Engineer: Our target is dTDP-4-dehydrorhamnose 3,5-epimerase from Fusobacterium necrophorum. The site is a largely hydrophobic stretch of strands and their neighboring loops.

Target sequence: MSKYQKIETSLRELYIVTSPFYPDSRGFFSEMYHKKEFAKIGFTKEFVQDNYSCSKRGVLRGLHFQKKHPQEKLLRVLKGRILDVVLDLRMGSESFGKYFSIELSAENQKMLYIPAGMAHGFLSLEEDTKVFYNLKKYLNFCSYI

Starting minibinder, 63 residues: MEIKVKMLVPRSAASEVLRELSEVADKNGLELDVREVTRKAKRAKELGDEEWVWVELRIRERQ

Predicted starting complex, target first:
């Protein structure tokens, strides 16, 4: 029994992830990542790098894809809103060439787990939208853009 | 203000992805114009047999 929920999407192994959320009169507290609890829902590999970005309204980032050293990502929005887009590029997948999109925001507190083999990007829908990523493989920023 | 963006997308998915981006942008007061689509990026070999295209976009606030 994990504190986190993994919700299936139309793309196999692409998951919406929800975290524990504890509101009170002061605001809220949330456990965004817990290694042992994530392992209970099948996320057993360690994340090795965390990234943080701030994007102006209307900025589009991506789509990004690495065939060599493929990236697994867990992302969430700390402030603002994005339209997140993911394309399945896994050879042999029933959904190869299909895409999925979802609004992620600080208000809806949804996280998205993106498995290896998918291309990813987002459109910032608000000024100063802040996105936080956990990555399974190291990302060299110069190679990523 | 106008933001110029290039994105790399599989040719087979480009029209659907661009349509989704345009629709959501429009609902949020943003205009998204496709300015140029060019064939085959240099990274095509790394990306398997799928042909990828560069799409140049301009994004600006309506008004």
């Amino acid at each position: 029994m994990s504190k986190y929920q993994k919700i299936e999407t139309s793309l196999r192994e692409l998951y919406i992830v929800t975290s524990p959320f504890y509101p009170d009169s002061r605001g809220f507290f949330s456990e965004m990542y817990h290694k042992k609890e994530f392992a209970k829902i099948g996320f057993t590999k360690e994340f090795v790098q965390d990234n943080y970005s701030c994007s102006k309204r209307g900025v589009l980032r991506g789509l990004h894809f690495q065939k060599k050293h493929p990236q697994e990502k867990l992302l969430r929005v700390l402030k603002g809103r994005i339209l997140d887009v993911v394309l399945d590029l896994r050879m042999g997948s029933e959904s190869f060439g299909k895409y999925f999109s979802i609004e992620l925001s600080a208000e809806n507190q949804k996280m998205l787990y993106i498995p290896a083999g998918m291309a990813h990007g987002f459109l910032s829908l608000e000024e100063d939208t802040k996105v936080f990523y956990n990555l399974k493989k190291y990302l060299n920023f110069c190679s990523y853009i | 203000m106008e933001i110029k963006v290039k994105m790399l997308v599989p040719r087979s998915a480009a029209s659907e992805v661009l349509r989704e981006l345009s629709e959501v942008a429009d609902k949020n007061g943003l205009e998204l114009d496709v300015r140029e689509v060019t064939r085959k990026a240099k990274r095509a070999k790394e990306l398997g047999d799928e042909e990828w295209v560069w799409v140049e976009l301009r994004i600006r606030e309506r008004q």

Analyst: Every structure and binding outcome here comes from prediction, not measurement.

Engineer: Does R39P cost us anything in binding to the target?

Analyst: No, it gains predicted binding and becomes the current lead. Neither arginine nor proline at this position in the binder's second strand keeps steady contact with the target, so contacts don't explain the gain.

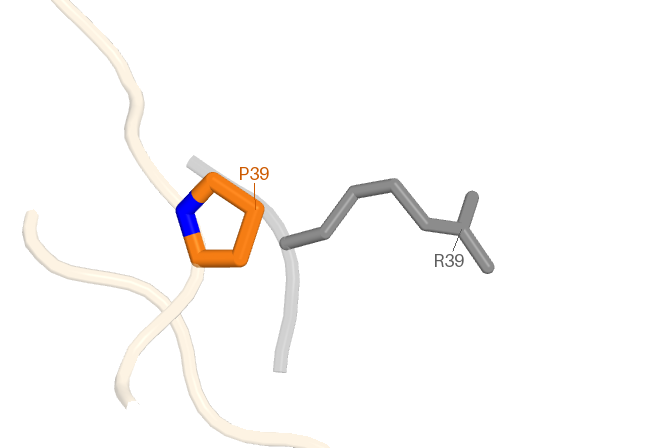
R39P, old side chain gray and new orange, with no target residue (blue in other close-ups) near enough to draw. Dashes in these pictures mark polar contacts in a single prediction; only those that persist from model to model count as bonds in the text.

Engineer: Say what M7Y does to the interaction.

Analyst: It greatly loosens the predicted interaction. Met7, in the binder's first strand, rests against target Leu60, while the tyrosine candidate has no reliable placement. A rigid ring may not fit where flexible methionine does.

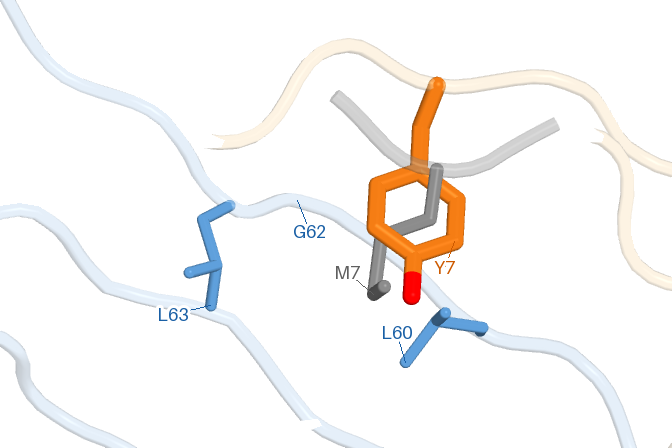
M7Y with target Leu60, Gly62 and Leu63.

Engineer: Does L57E leave binding better or worse than in the current lead?

Analyst: Far worse, as modelled. Leu57, in the binder's third strand, only grazes target Leu60, yet glutamate leaves the complex uncertain. A charge may be unwelcome beside that hydrophobic residue, or may disturb the binder's fold.

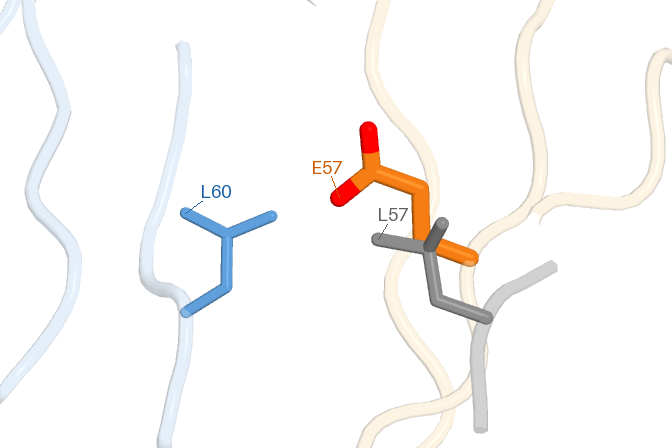
L57E with target Leu60.

Engineer: Would L8Y be a step backward?

Analyst: Yes, predicted binding worsens. Binder Leu8 makes backbone hydrogen bonds with target Gly62 and Leu63 and touches Ile145. Tyrosine merely brushes the first two, and binder Glu46 loses its backbone bond to target Lys67. The ring probably disrupts the first strand's pairing with the target.

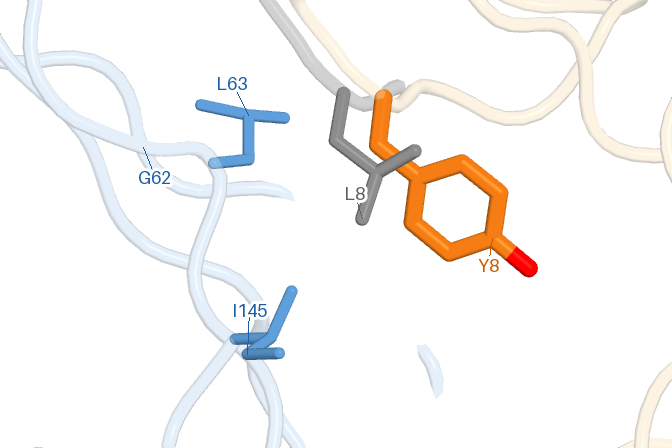
L8Y with target Gly62, Leu63 and Ile145.

Engineer: Describe the change in predicted affinity from E46V.

Analyst: Predicted affinity falls sharply. Glu46, in a binder loop, lies against target Gln66 besides bonding to Lys67. With valine, no dependable pose emerges. Its branching near the backbone may disfavor the loop shape that bond needs.

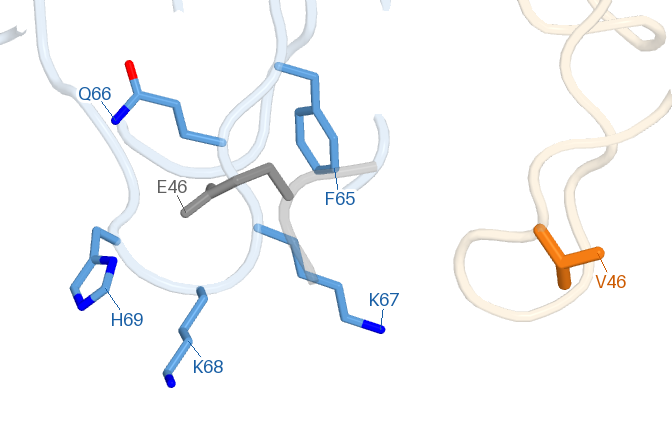
E46V laid onto the earlier pose, with target Phe65, Gln66, Lys67, Lys68 and His69.

Engineer: Does V17I cost us any binding?

Analyst: No, it brings a large predicted gain and joins R39P in the current lead. Val17, on the binder's helix, touches target Val85. Isoleucine keeps that contact and also reaches Tyr99, so its extra carbon plausibly fills a hydrophobic gap.

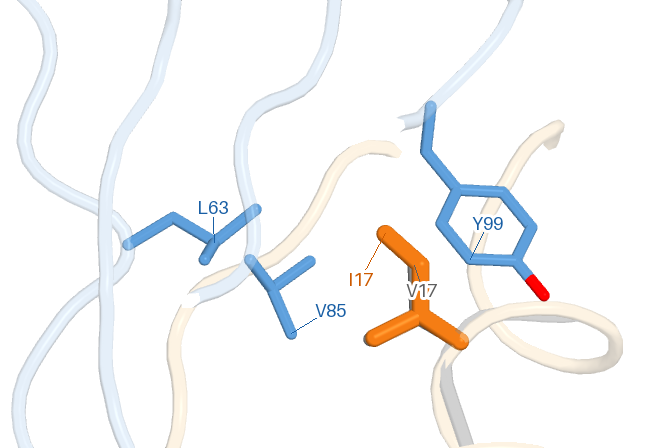
V17I with target Leu63, Val85 and Tyr99.

Engineer: What does I3A do to the interaction?

Analyst: It loosens the modelled interaction severely. Ile3, in the binder's first strand, covers target Gly58, and with alanine the binder cannot be placed confidently. Glycine has no side chain, so the binder probably has to supply the bulk.

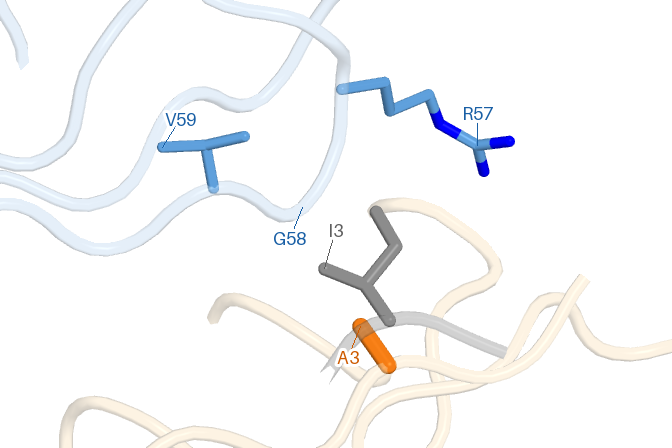
I3A with target Arg57, Gly58 and Val59.

Engineer: Tell me whether M7W binds better or worse than the current lead.

Analyst: Much worse, by prediction. Tryptophan keeps methionine's contact with target Leu60, adds Gly62, Leu63 and Val85, and hydrogen-bonds to the Gly62 backbone. Contacts also appear around target Arg57 to Val59. But binder Leu8 loses its backbone bond to target Leu63, while binder Pro10 and Ala13 leave target Leu89 and Leu87, respectively. The large ring seems to shift the binder off its seat.

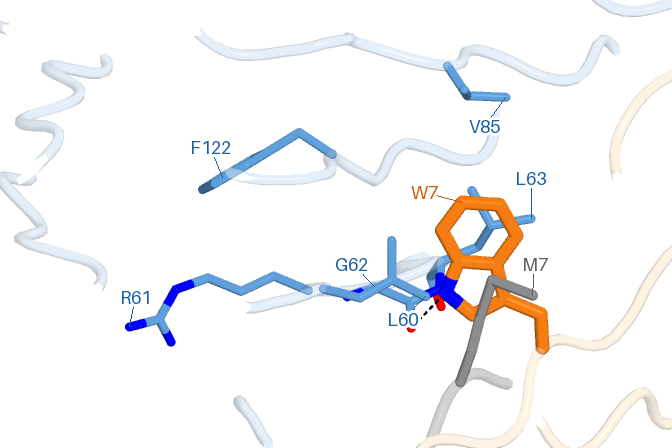
M7W with target Leu60, Arg61, Gly62, Leu63, Val85 and Phe122.

Engineer: Would L47R set this binder back?

Analyst: Yes, predicted binding worsens greatly. Leu47, in the binder's loop, skims target Phe65. Arginine finds no lasting partner, and although binder Glu61 gains packing against target Arg57, the loop's backbone bond to target Lys67 disappears. A positive charge may be repelled by target Lys67 and Lys68.

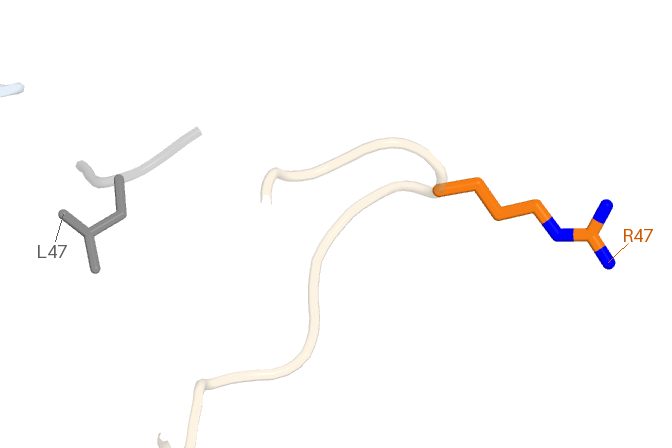
L47R, the old binder laid onto the new pose, with no target residue near enough to draw.

Engineer: How does predicted affinity change with V24F?

Analyst: It falls steeply. Val24, on the binder's helix, nestles against target Leu83 and Leu125, whereas phenylalanine yields no trustworthy complex. That space is probably too tight for a ring.

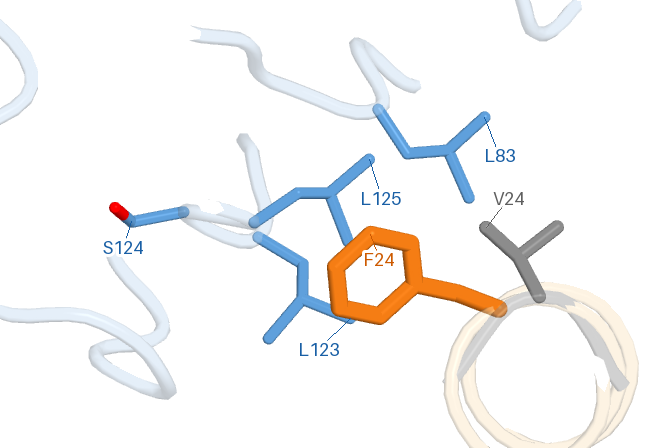
V24F laid onto the earlier pose, with target Leu83, Leu123, Ser124 and Leu125.

Engineer: Does E16D cost us anything?

Analyst: No cost; predicted binding holds. Both acids lean on target Tyr99 from the binder's helix, suggesting that length matters little here. The current lead keeps Glu16.

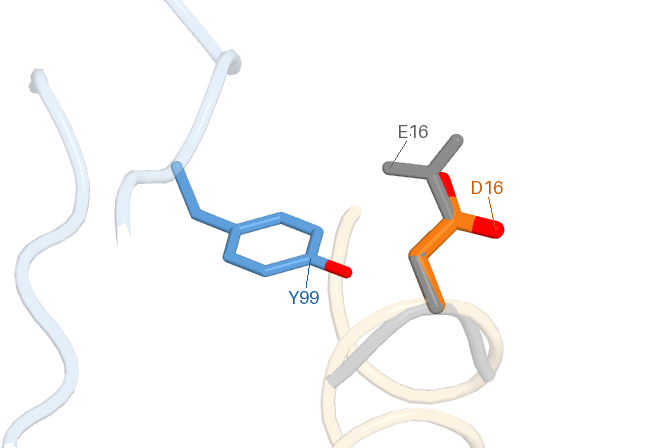
E16D with target Tyr99.

Engineer: Say what E50R does to the interaction.

Analyst: It greatly weakens the computed interaction. Glu50, in the binder's loop, touches target Phe96. Arginine keeps that and adds Leu89, while binder Leu30 gains target Gly58. These contacts don't explain the loss, though the charge reversal might.

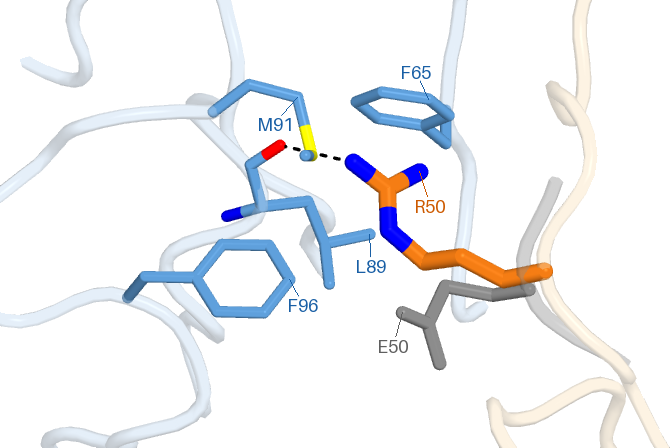
E50R with target Phe65, Leu89, Met91 and Phe96.

Engineer: Is binding better or worse with P10M?

Analyst: Far worse, as predicted. Pro10, in the binder's first strand, sits against target Leu87 and Leu89. Methionine trades Leu89 for Phe96 and Gly97. Binder Leu8 loses its bond to target Leu63, binder Val9 its packing there, and binder Ala13 its contact with target Leu87. Compact, rigid proline may keep this whole segment seated.

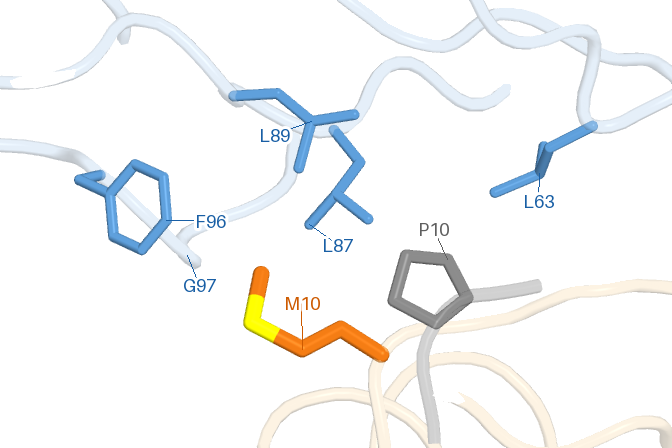
P10M with target Leu63, Leu87, Leu89, Phe96 and Gly97.

Engineer: Would L21F be a step backward?

Analyst: No, a step forward in predicted binding, and the current lead takes it. Leu21, on the binder's helix, meets target Leu60 and Leu123. Phenylalanine keeps both and adds Leu83, Val85 and Phe122, apparently filling a broad hydrophobic hollow. Binder Val5 loses target Leu60, while binder Leu30 and Glu61 gain packing against target Gly58 and Arg57, respectively.

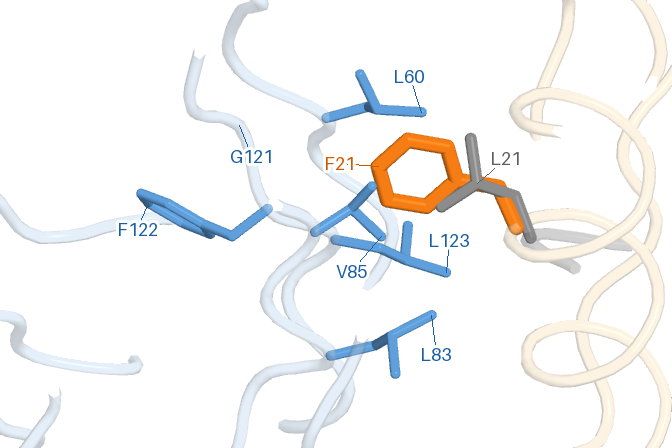
L21F with target Leu60, Leu83, Val85, Gly121, Phe122 and Leu123.

Engineer: Describe the change in predicted affinity from L47N.

Analyst: Predicted affinity holds steady, and the current lead keeps Leu47. That leucine now rests on target Phe65, whereas asparagine just grazes target Lys67. The Phe65 contact looks dispensable at this position, which suggests arginine's trouble is its charge or size.

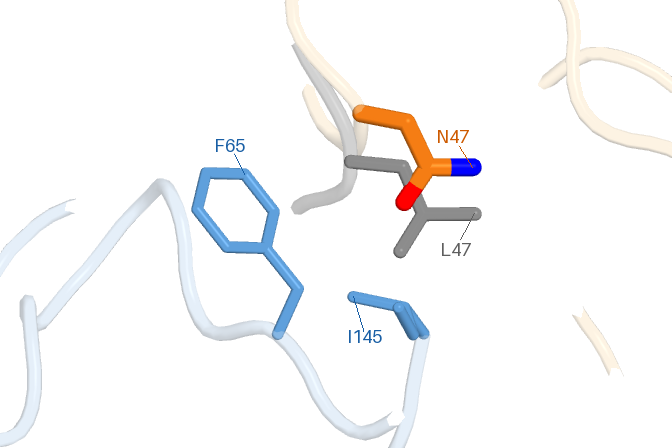
L47N with target Phe65 and Ile145.

Engineer: Does E20D cost us any binding?

Analyst: Yes, a great deal of predicted binding is lost. Glu20, on the binder's helix, touches and hydrogen-bonds to target Tyr99 and Ser101. Aspartate loses the Tyr99 bond and the Ser101 packing, although binder Val5 regains target Leu60. One carbon shorter, it probably cannot bridge both hydroxyls.

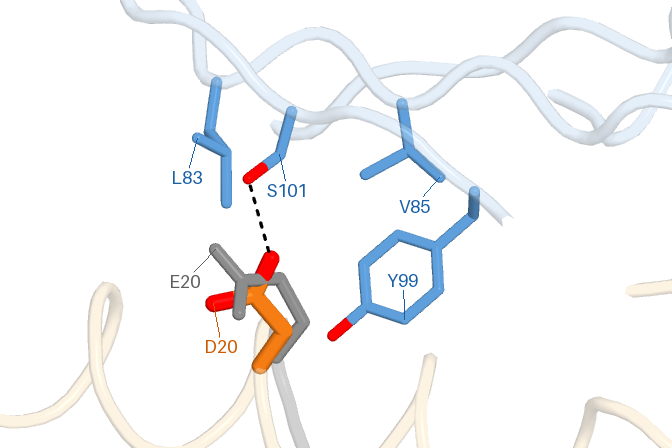
E20D with target Leu83, Val85, Tyr99 and Ser101.

Engineer: Which candidate is best overall?

Analyst: The one with the replacements R39P, V17I and L21F. It is predicted to bind far better than the starting design, with a confidently modelled interface.

Final sequence: MEIKVKMLVPRSAASEILREFSEVADKNGLELDVREVTPKAKRAKELGDEEWVWVELRIRERQ

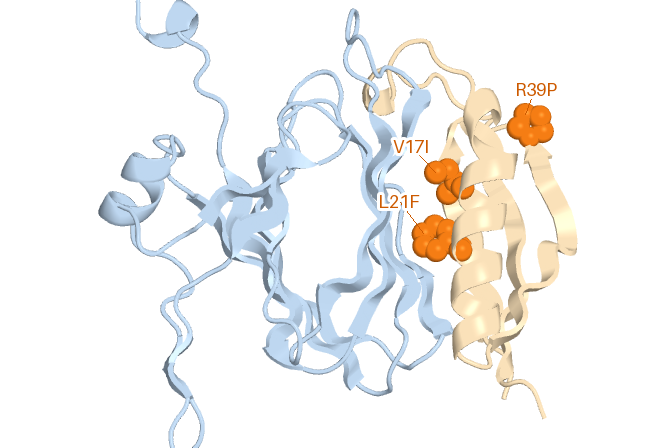
The final complex, target pale blue and binder pale orange, with the side chains changed by R39P, V17I and L21F as orange spheres.

Engineer: What does this target want from a binder?

Analyst: The predictions favor a helix with hydrophobic side chains sized to each spot: isoleucine at 17 against target Val85 and Tyr99, phenylalanine at 21 among target Leu60, Leu83 and Phe122, and small valine at 24 by target Leu125. Position 20 favors glutamate, long enough to bond to target Tyr99 and Ser101, while 16 accepts either acid.

Along the binder's first strand, they favor bulky Ile3 over target Gly58, flexible Met7 on target Leu60, Leu8 pairing its backbone with target Gly62 and Leu63, and Pro10 against target Leu87 and Leu89. Elsewhere in the binder, they favor Glu46 with its backbone bond to target Lys67, hydrophobic Leu57 and, for unclear reasons, Pro39.

They disfavor aromatic rings at binder positions 7, 8 and 24, shorter side chains at 3 and 20, methionine at 10, valine at 46, arginine at 47 or 50, and glutamate at 57. Added contacts appear to help most when they fill hydrophobic space and leave the backbone hydrogen bonds intact.